# Shaping a minibinder for a branched-chain alpha-keto acid dehydrogenase E2 subunit

The target was the E2 subunit of branched-chain alpha-keto acid dehydrogenase from Blastopirellula, possibly just one domain of it.

Target sequence: MSEVRQVPLILPDLGLEDSTLRASMWLVSKGKSVYQGDRLLEVFAGEVTFDVVAPATGILTTKMVDEDDRIEVGQMLGSIVASDERN

Starting minibinder: DQLVEIRLRVRASRRIENRGRVKREATRRVRRFARRFPIIKGVSVEVGENSVQVRLRIRVSPDSGEEVRYILLRIRDIVLEVLQ

Folding the sequences together gives this model.
Amino acid sequence: MSEVRQVPLILPDLGLEDSTLRASMWLVSKGKSVYQGDRLLEVFAGEVTFDVVAPATGILTTKMVDEDDRIEVGQMLGSIVASDERN
Amino acid sequence: DQLVEIRLRVRASRRIENRGRVKREATRRVRRFARRFPIIKGVSVEVGENSVQVRLRIRVSPDSGEEVRYILLRIRDIVLEVLQ
Repeated sequence: MSEVRQVPLILPDLGLEDSTLRASMWLVSKGKSVYQGDRLLEVFAGEVTFDVVAPATGILTTKMVDEDDRIEVGQMLGSIVASDERN
Repeated sequence: DQLVEIRLRVRASRRIENRGRVKREATRRVRRFARRFPIIKGVSVEVGENSVQVRLRIRVSPDSGEEVRYILLRIRDIVLEVLQ
């Protein structure tokens, strides 16, 4: 059965609780193919910037935050429809 | 575990004049510090006109947050000392 699954993009905990976290910039357009580990969203944490990466290979189908939005650890930022293709 | 790329920007109070020296010294001191931490998988330093950016590749787990915060604070302090 060739089912695709949704994999959530979750903001990880890096111990930066004293900083306001903000989405800075999406690095990939909605609807584009991504590979596991690709950089998807740049996040500001005060003087620190880090990237949230693709948790799975697939299509980035949903963006749930806009640039400059305040975000929190554990928040769902978007989703990937994982591709389980076999050649 | 997840490999995360973190970019720490440290702003200088004035224009950085000898960027080559700052890059070499900050790189040396940050890498010496980083050797203490197995979770740090990569370090690089770039120096701009008014800031220093340290790029870190860090393997993080649910228990890494306090260690990561300590690392970032110490690296910021190291860079600030180089900029003095």

All structures and outcomes here were computed predictions, not laboratory measurements.

## The binder's first strand and its neighbors

The first candidate changed isoleucine 6 to lysine and arginine 7 to tyrosine. Ile6 had rested against the target's Leu14 and Phe50. Arg7, though near the like-charged target Arg39, had formed salt bridges with Glu42 and Asp51 and a backbone hydrogen bond with Thr49. The pair was inferior to the starting design by the score, and its placement on the target was uncertain. Putting a charge on a greasy patch and removing two salt bridges were both plausible causes.

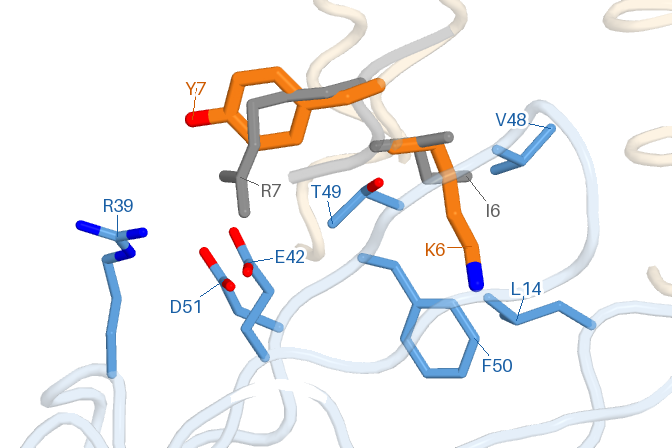
Isoleucine 6 to lysine and arginine 7 to tyrosine are overlaid on the earlier pose near target Leu14, Glu42, Phe50 and Asp51, with old side chains gray, new ones orange and target residues blue. Here and below, any dashes link polar atoms that lie close in one sampled model; the text counts only contacts that most of the models share.

Next came glutamine 2 to leucine, at a residue that only grazed the target's Pro12 and Val53. This was predicted to diminish binding, and no reliable pose emerged. Such faint contacts did not explain the loss.

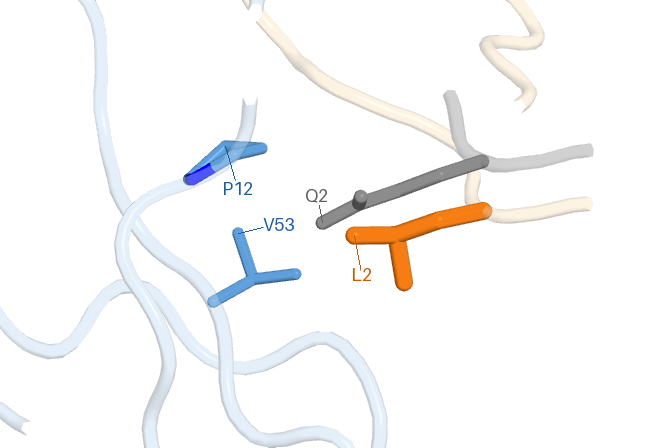
Glutamine 2 to leucine is shown beside target Pro12 and Val53.

Another candidate combined valine 4 to leucine, isoleucine 6 to glutamine, valine 60 to alanine and arginine 76 to glutamine. The first three old residues had covered the target's Phe50, Leu14 or both, while Arg76 had paired with its Glu47. By the score, the result was inferior. The complex could not be modelled with confidence, perhaps because so many contacts were disturbed together.

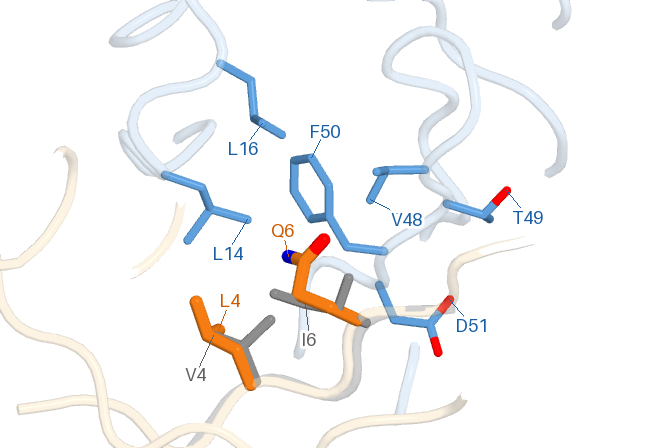
Isoleucine 6 to glutamine and valine 4 to leucine are overlaid on the earlier pose near target Leu14 and Phe50.

Isoleucine 6 to phenylalanine was then paired with leucine 72 to isoleucine. Ile6 had touched target Leu14 and Phe50, and Leu72, on the second helix, had touched Val48. Predicted binding diminished, with no dependable pose. Both replacements were hydrophobic, so shape was the likely problem, whether the bulky ring or the isoleucine's branch near the helix backbone.

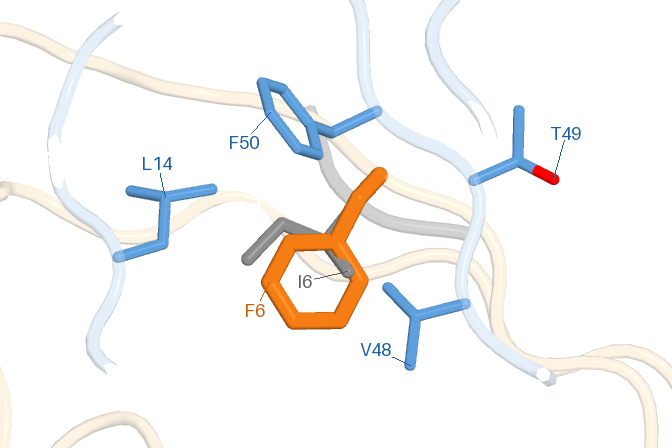
Isoleucine 6 to phenylalanine is overlaid on the earlier pose beside target Leu14 and Phe50.

Leucine 8 to isoleucine came with arginine 69 to asparagine. Leu8 had brushed the target's Glu47 and Val48, and Arg69 had formed a salt bridge with its Asp18. This candidate proved inferior by the score and had no clear placement. A short, neutral asparagine could not supply that bridge, though the change at position 8 may also have mattered.

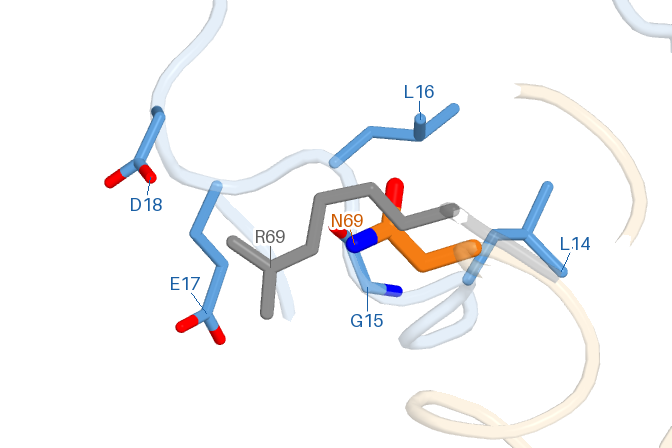
Arginine 69 to asparagine is shown by the target loop from Leu14 to Asp18.

## Around the target's Asp51, Glu47 and Phe50

The next changes were glutamate 5 to phenylalanine and asparagine 18 to aspartate. Glu5 had made a backbone hydrogen bond with the target's Asp51, bringing two negative side chains close, while binder Asn18 had no lasting target contact. Together they were predicted to boost binding, and the candidate became the incumbent. Phe5 kept the backbone bond and lay against target Arg39. The binder's new Asp18 stayed off the interface, and its Arg69 gained contact with target Gly15. Swapping a repelling charge for a ring probably helped, although neither change was tried alone.

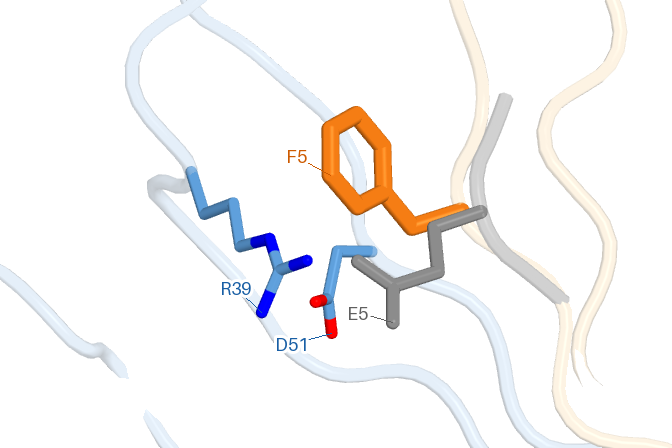
Glutamate 5 to phenylalanine is shown with target Arg39 and Asp51.

Arginine 11 to proline altered a residue that had formed a salt bridge with target Glu47. The candidate was about level with the incumbent by the score and was not kept. Pro11 made no steady target contact, suggesting that the bridge was dispensable.

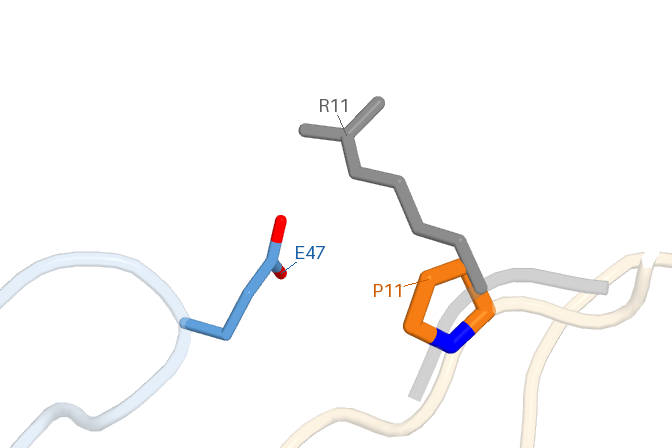
Arginine 11 to proline is shown near target Glu47.

Arginine 11 to glutamate was tried with arginine 69 to leucine. Arg11 had paired with the target's Glu47, and Arg69 had met its Gly15 and Asp18. The combination was predicted to diminish binding. Glu11 had no stable partner, and Leu69 only skimmed target Leu14, Gly15 and Leu16. Since losing Arg11 had been tolerated, the missing bridge to Asp18 was a likely cause, though a new negative charge near Glu47 could have contributed.

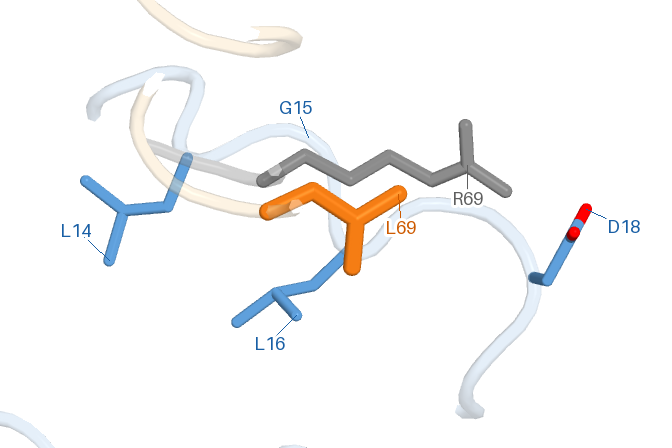
Arginine 69 to leucine is shown with target Leu14, Gly15, Leu16 and Asp18.

A broader candidate made isoleucine 6 to leucine, arginine 7 to valine, leucine 8 to alanine and valine 68 to alanine changes. On the target, Ile6 had touched Leu14 and Phe50, Arg7 had bridged Glu42 and Asp51, Leu8 had grazed Glu47 and Val48, and Val68 had touched Leu14. It was far inferior by the score, with no trustworthy pose. Removing Arg7 was again a suspect, but four simultaneous changes left the cause open.

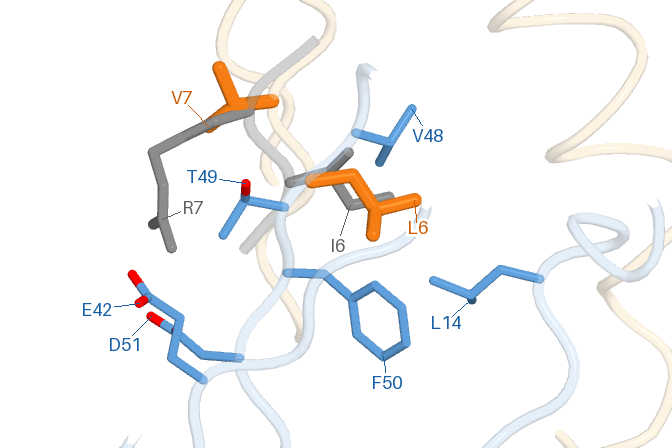
Arginine 7 to valine and isoleucine 6 to leucine are overlaid on the earlier pose near target Leu14, Glu42, Phe50 and Asp51.

Isoleucine 6 to valine trimmed one carbon from the side chain lying on target Leu14 and Phe50. This single change was superior by the score and gave a new incumbent. Val6 still met Phe50 but no longer leaned on Leu14. The site seemed to prefer a small, branched hydrophobic residue, consistent with the losses of candidates carrying lysine, glutamine, phenylalanine or leucine there.

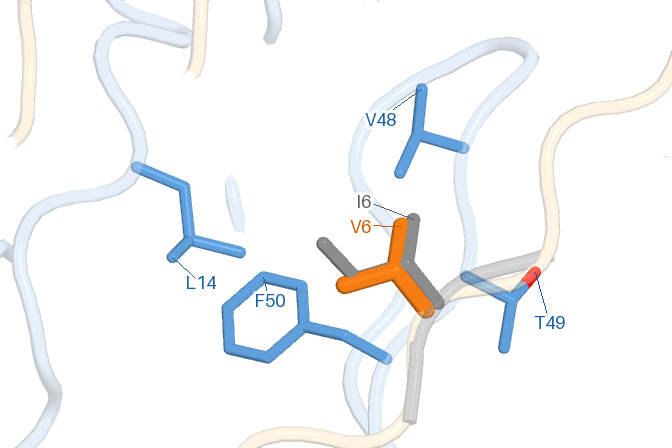
Isoleucine 6 to valine is shown beside target Leu14 and Phe50.

Arginine 11 to proline returned, now with arginine 55 to aspartate. Arg11 had bridged to target Glu47, whereas Arg55, on the third strand, had no regular target contact. Predicted binding diminished sharply. Neither new residue engaged the target, although binder Leu72 gained contact with target Leu16. Proline had been neutral in the previous incumbent, which pointed to Asp55, but the contacts did not reveal why.

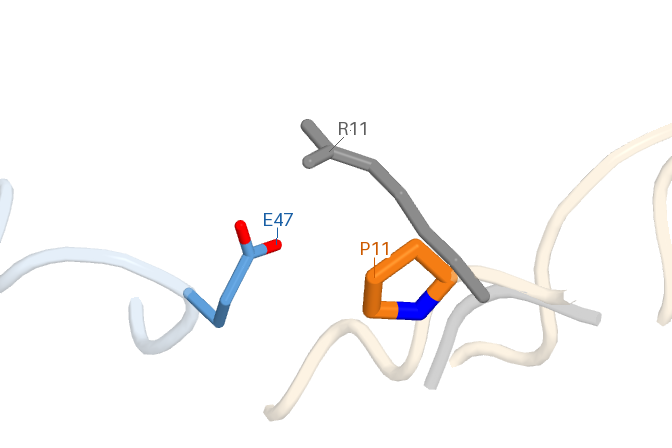
Arginine 11 to proline is shown again with target Glu47.

Leucine 8 to arginine and arginine 11 to phenylalanine followed. Leu8 had lightly touched the target's Glu47 and Val48, and Arg11 had paired with Glu47. The score placed this candidate far below the incumbent. Arg8 took over the salt bridge and pressed on Val48, while Phe11 only brushed Glu47. Binder Leu72 gained target Leu16, and binder Phe5 lost target Val53. New contacts evidently did not ensure a gain, and Leu8 may have been needed for the binder's own packing.

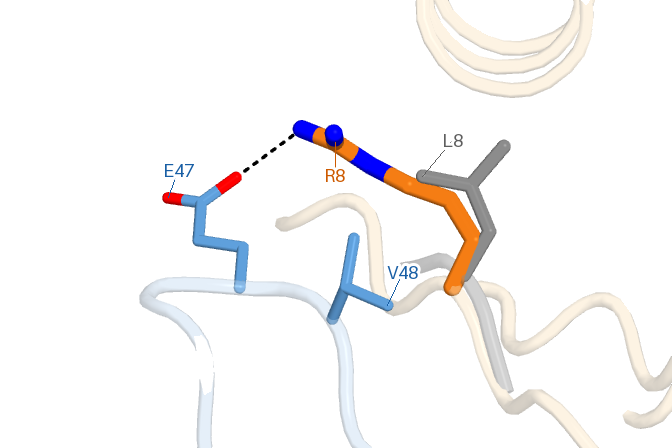
Leucine 8 to arginine is shown with target Glu47 and Val48.

## The target's Leu14 loop and the binder's periphery

On the second helix, glutamate 66 to proline accompanied leucine 72 to phenylalanine. Glu66 had no consistent target contact, and Leu72 had rested on target Val48. The pair was predicted to boost binding and was carried forward. Phe72 reached both Val48 and Leu16 of the target, while Pro66 stayed clear. The ring probably covered more hydrophobic surface, although proline might also have steadied the start of the helix.

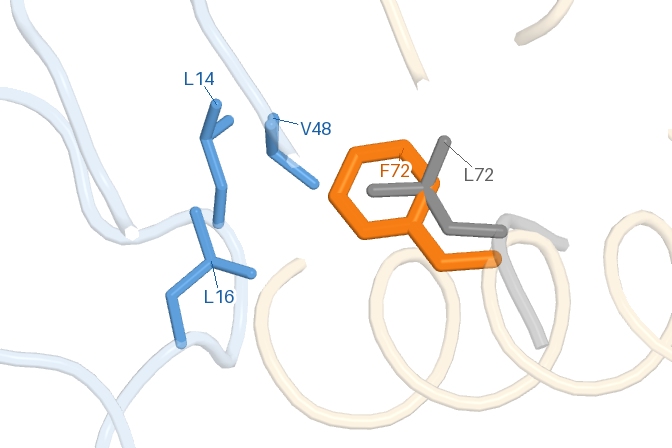
Leucine 72 to phenylalanine is shown among target Leu14, Leu16 and Val48.

Leucine 8 to glutamine was combined with valine 60 to glutamine. Leu8 had skimmed the target's Glu47 and Val48, and Val60 had sat against its Leu14. This was far inferior by the score, and the binder found no convincing position. Either polar replacement could have spoiled hydrophobic packing, within the binder or against Leu14.

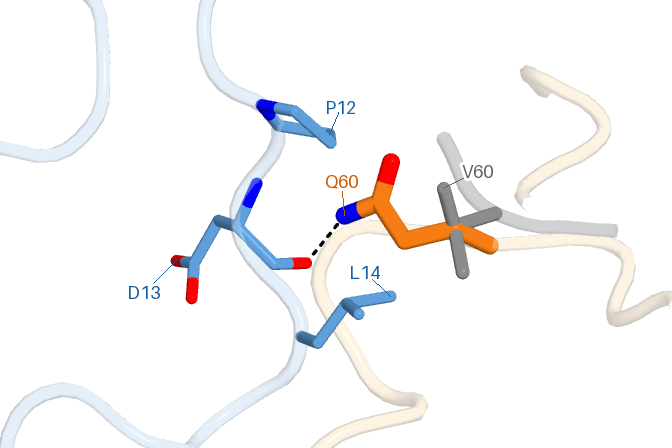
Valine 60 to glutamine is shown by target Pro12, Asp13 and Leu14.

Then came leucine 3 to lysine with valine 68 to alanine. Leu3 had just reached target Val53, and Val68 had contacted target Leu14. Superior by the score, this candidate replaced the incumbent. Lys3 lay against the target's Gly37, and Ala68 still touched Leu14. Binder Phe72 gained Leu14 and lost Val48, while binder Val4 lost Leu14. The smaller alanine may have let the ring settle toward the loop, though it had also appeared in a losing candidate and was never tested alone.

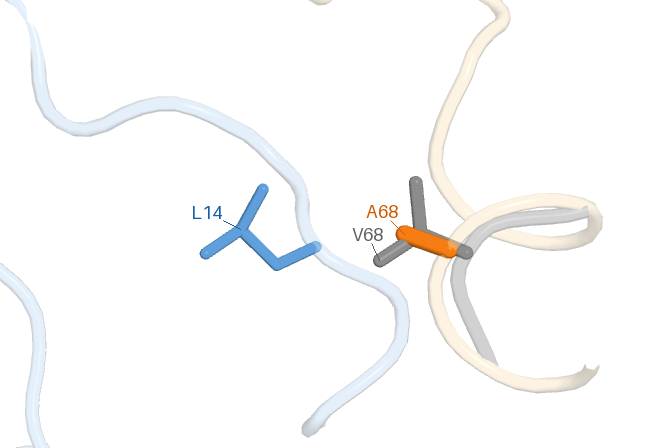
Valine 68 to alanine is shown next to target Leu14.

Leucine 8 to methionine and valine 60 to glutamate revisited the light contact with target Glu47 and Val48 and the firmer one with Leu14. They were predicted to diminish binding greatly. Met8 touched much as leucine had, but Glu60 only grazed target Pro12, Asp13 and Leu14. Binder Gln2 lost Pro12, and binder Phe72 lost Leu14. An acid probably suited neither the greasy Leu14 nor the negative Asp13, though methionine could have shared the blame.

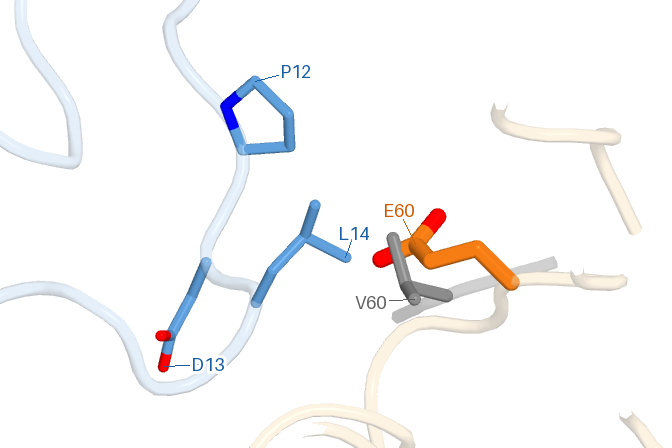
Valine 60 to glutamate is shown by target Pro12, Asp13 and Leu14.

Arginine 28 to glutamate and arginine 57 to glutamine altered two residues without steady target contacts. Predicted binding was essentially unchanged, and the incumbent stayed. Binder Val4 regained target Leu14, but both new residues remained off the interface, which may explain the indifference.

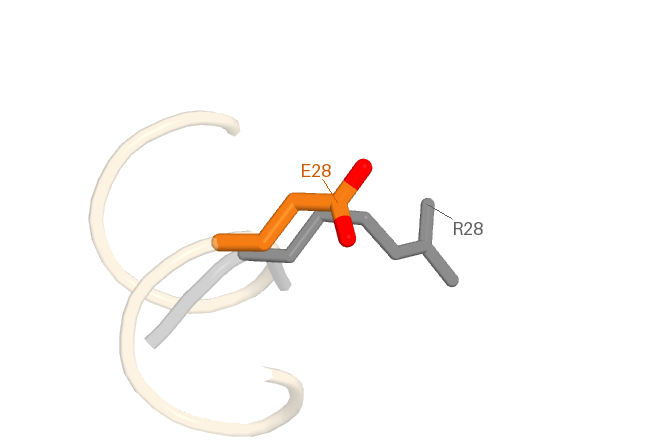
Arginine 28 to glutamate is shown with no target residue close enough to draw.

Another candidate joined lysine 3 to leucine, leucine 56 to methionine, arginine 59 to valine and arginine 74 to threonine. Only Lys3 had kept steady contact with the target, at Gly37. The set was superior by the score and was adopted. The restored Leu3 brushed target Val53, the other three stayed off the interface, and binder Val4 recovered target Leu14. Lys3 was evidently not essential, but the contacts did little to explain the gain.

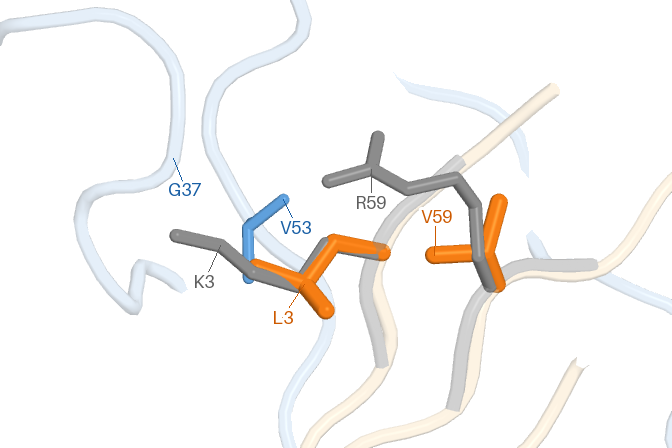
Lysine 3 to leucine and arginine 59 to valine are shown with target Gly37 and Val53.

## The interface as a whole

That candidate was the best overall, far superior to the start by the score and with a confidently modelled interface. It carried Phe5, Val6, Asp18, Met56, Val59, Pro66, Ala68, Phe72 and Thr74 as its differences from the start.

Final sequence: DQLVFVRLRVRASRRIEDRGRVKREATRRVRRFARRFPIIKGVSVEVGENSVQVRMRIVVSPDSGPEARYIFLTIRDIVLEVLQ

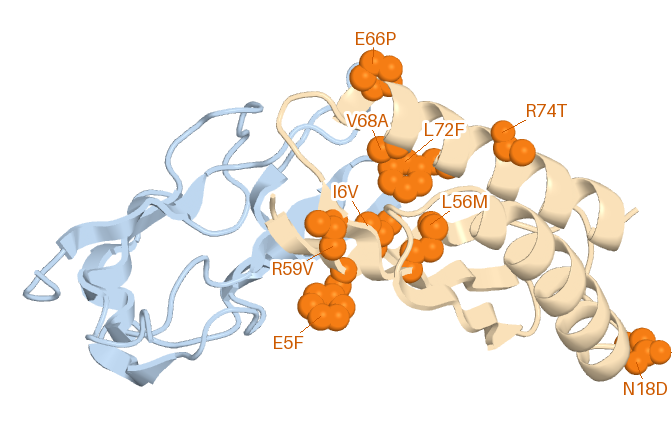
The whole final complex shows the target in pale blue, the binder in pale orange and side chains that differ from the start as orange spheres.

The predictions favored a binder strand paired with the target's strand edge, with backbone hydrogen bonds from binder positions 5, 7 and 9 to target Asp51, Thr49 and Glu47. Along it, they favored an aromatic residue at 5 against target Arg39 and Val53, arginine at 7 for Glu42 and Asp51, and a compact valine at 6. Glutamine at 2, beside target Pro12, was preferred to leucine.

They also favored a hydrophobic cradle for target Leu14, built from binder Val4, Val60, a small Ala68 and a large Phe72. Val4 additionally covered target Phe50, and Phe72 reached Leu16. Next to them, binder Arg69 held the target loop through a hydrogen bond to the Gly15 backbone and a salt bridge with Asp18.

The predictions argued against an acid at binder position 5, polar or bulky residues at 6, polar residues at 60, aspartate at 55, and replacing Arg7, Leu8 or Arg69. Most of those warnings came from combined changes, so they were less certain than the single-change results at positions 2 and 6.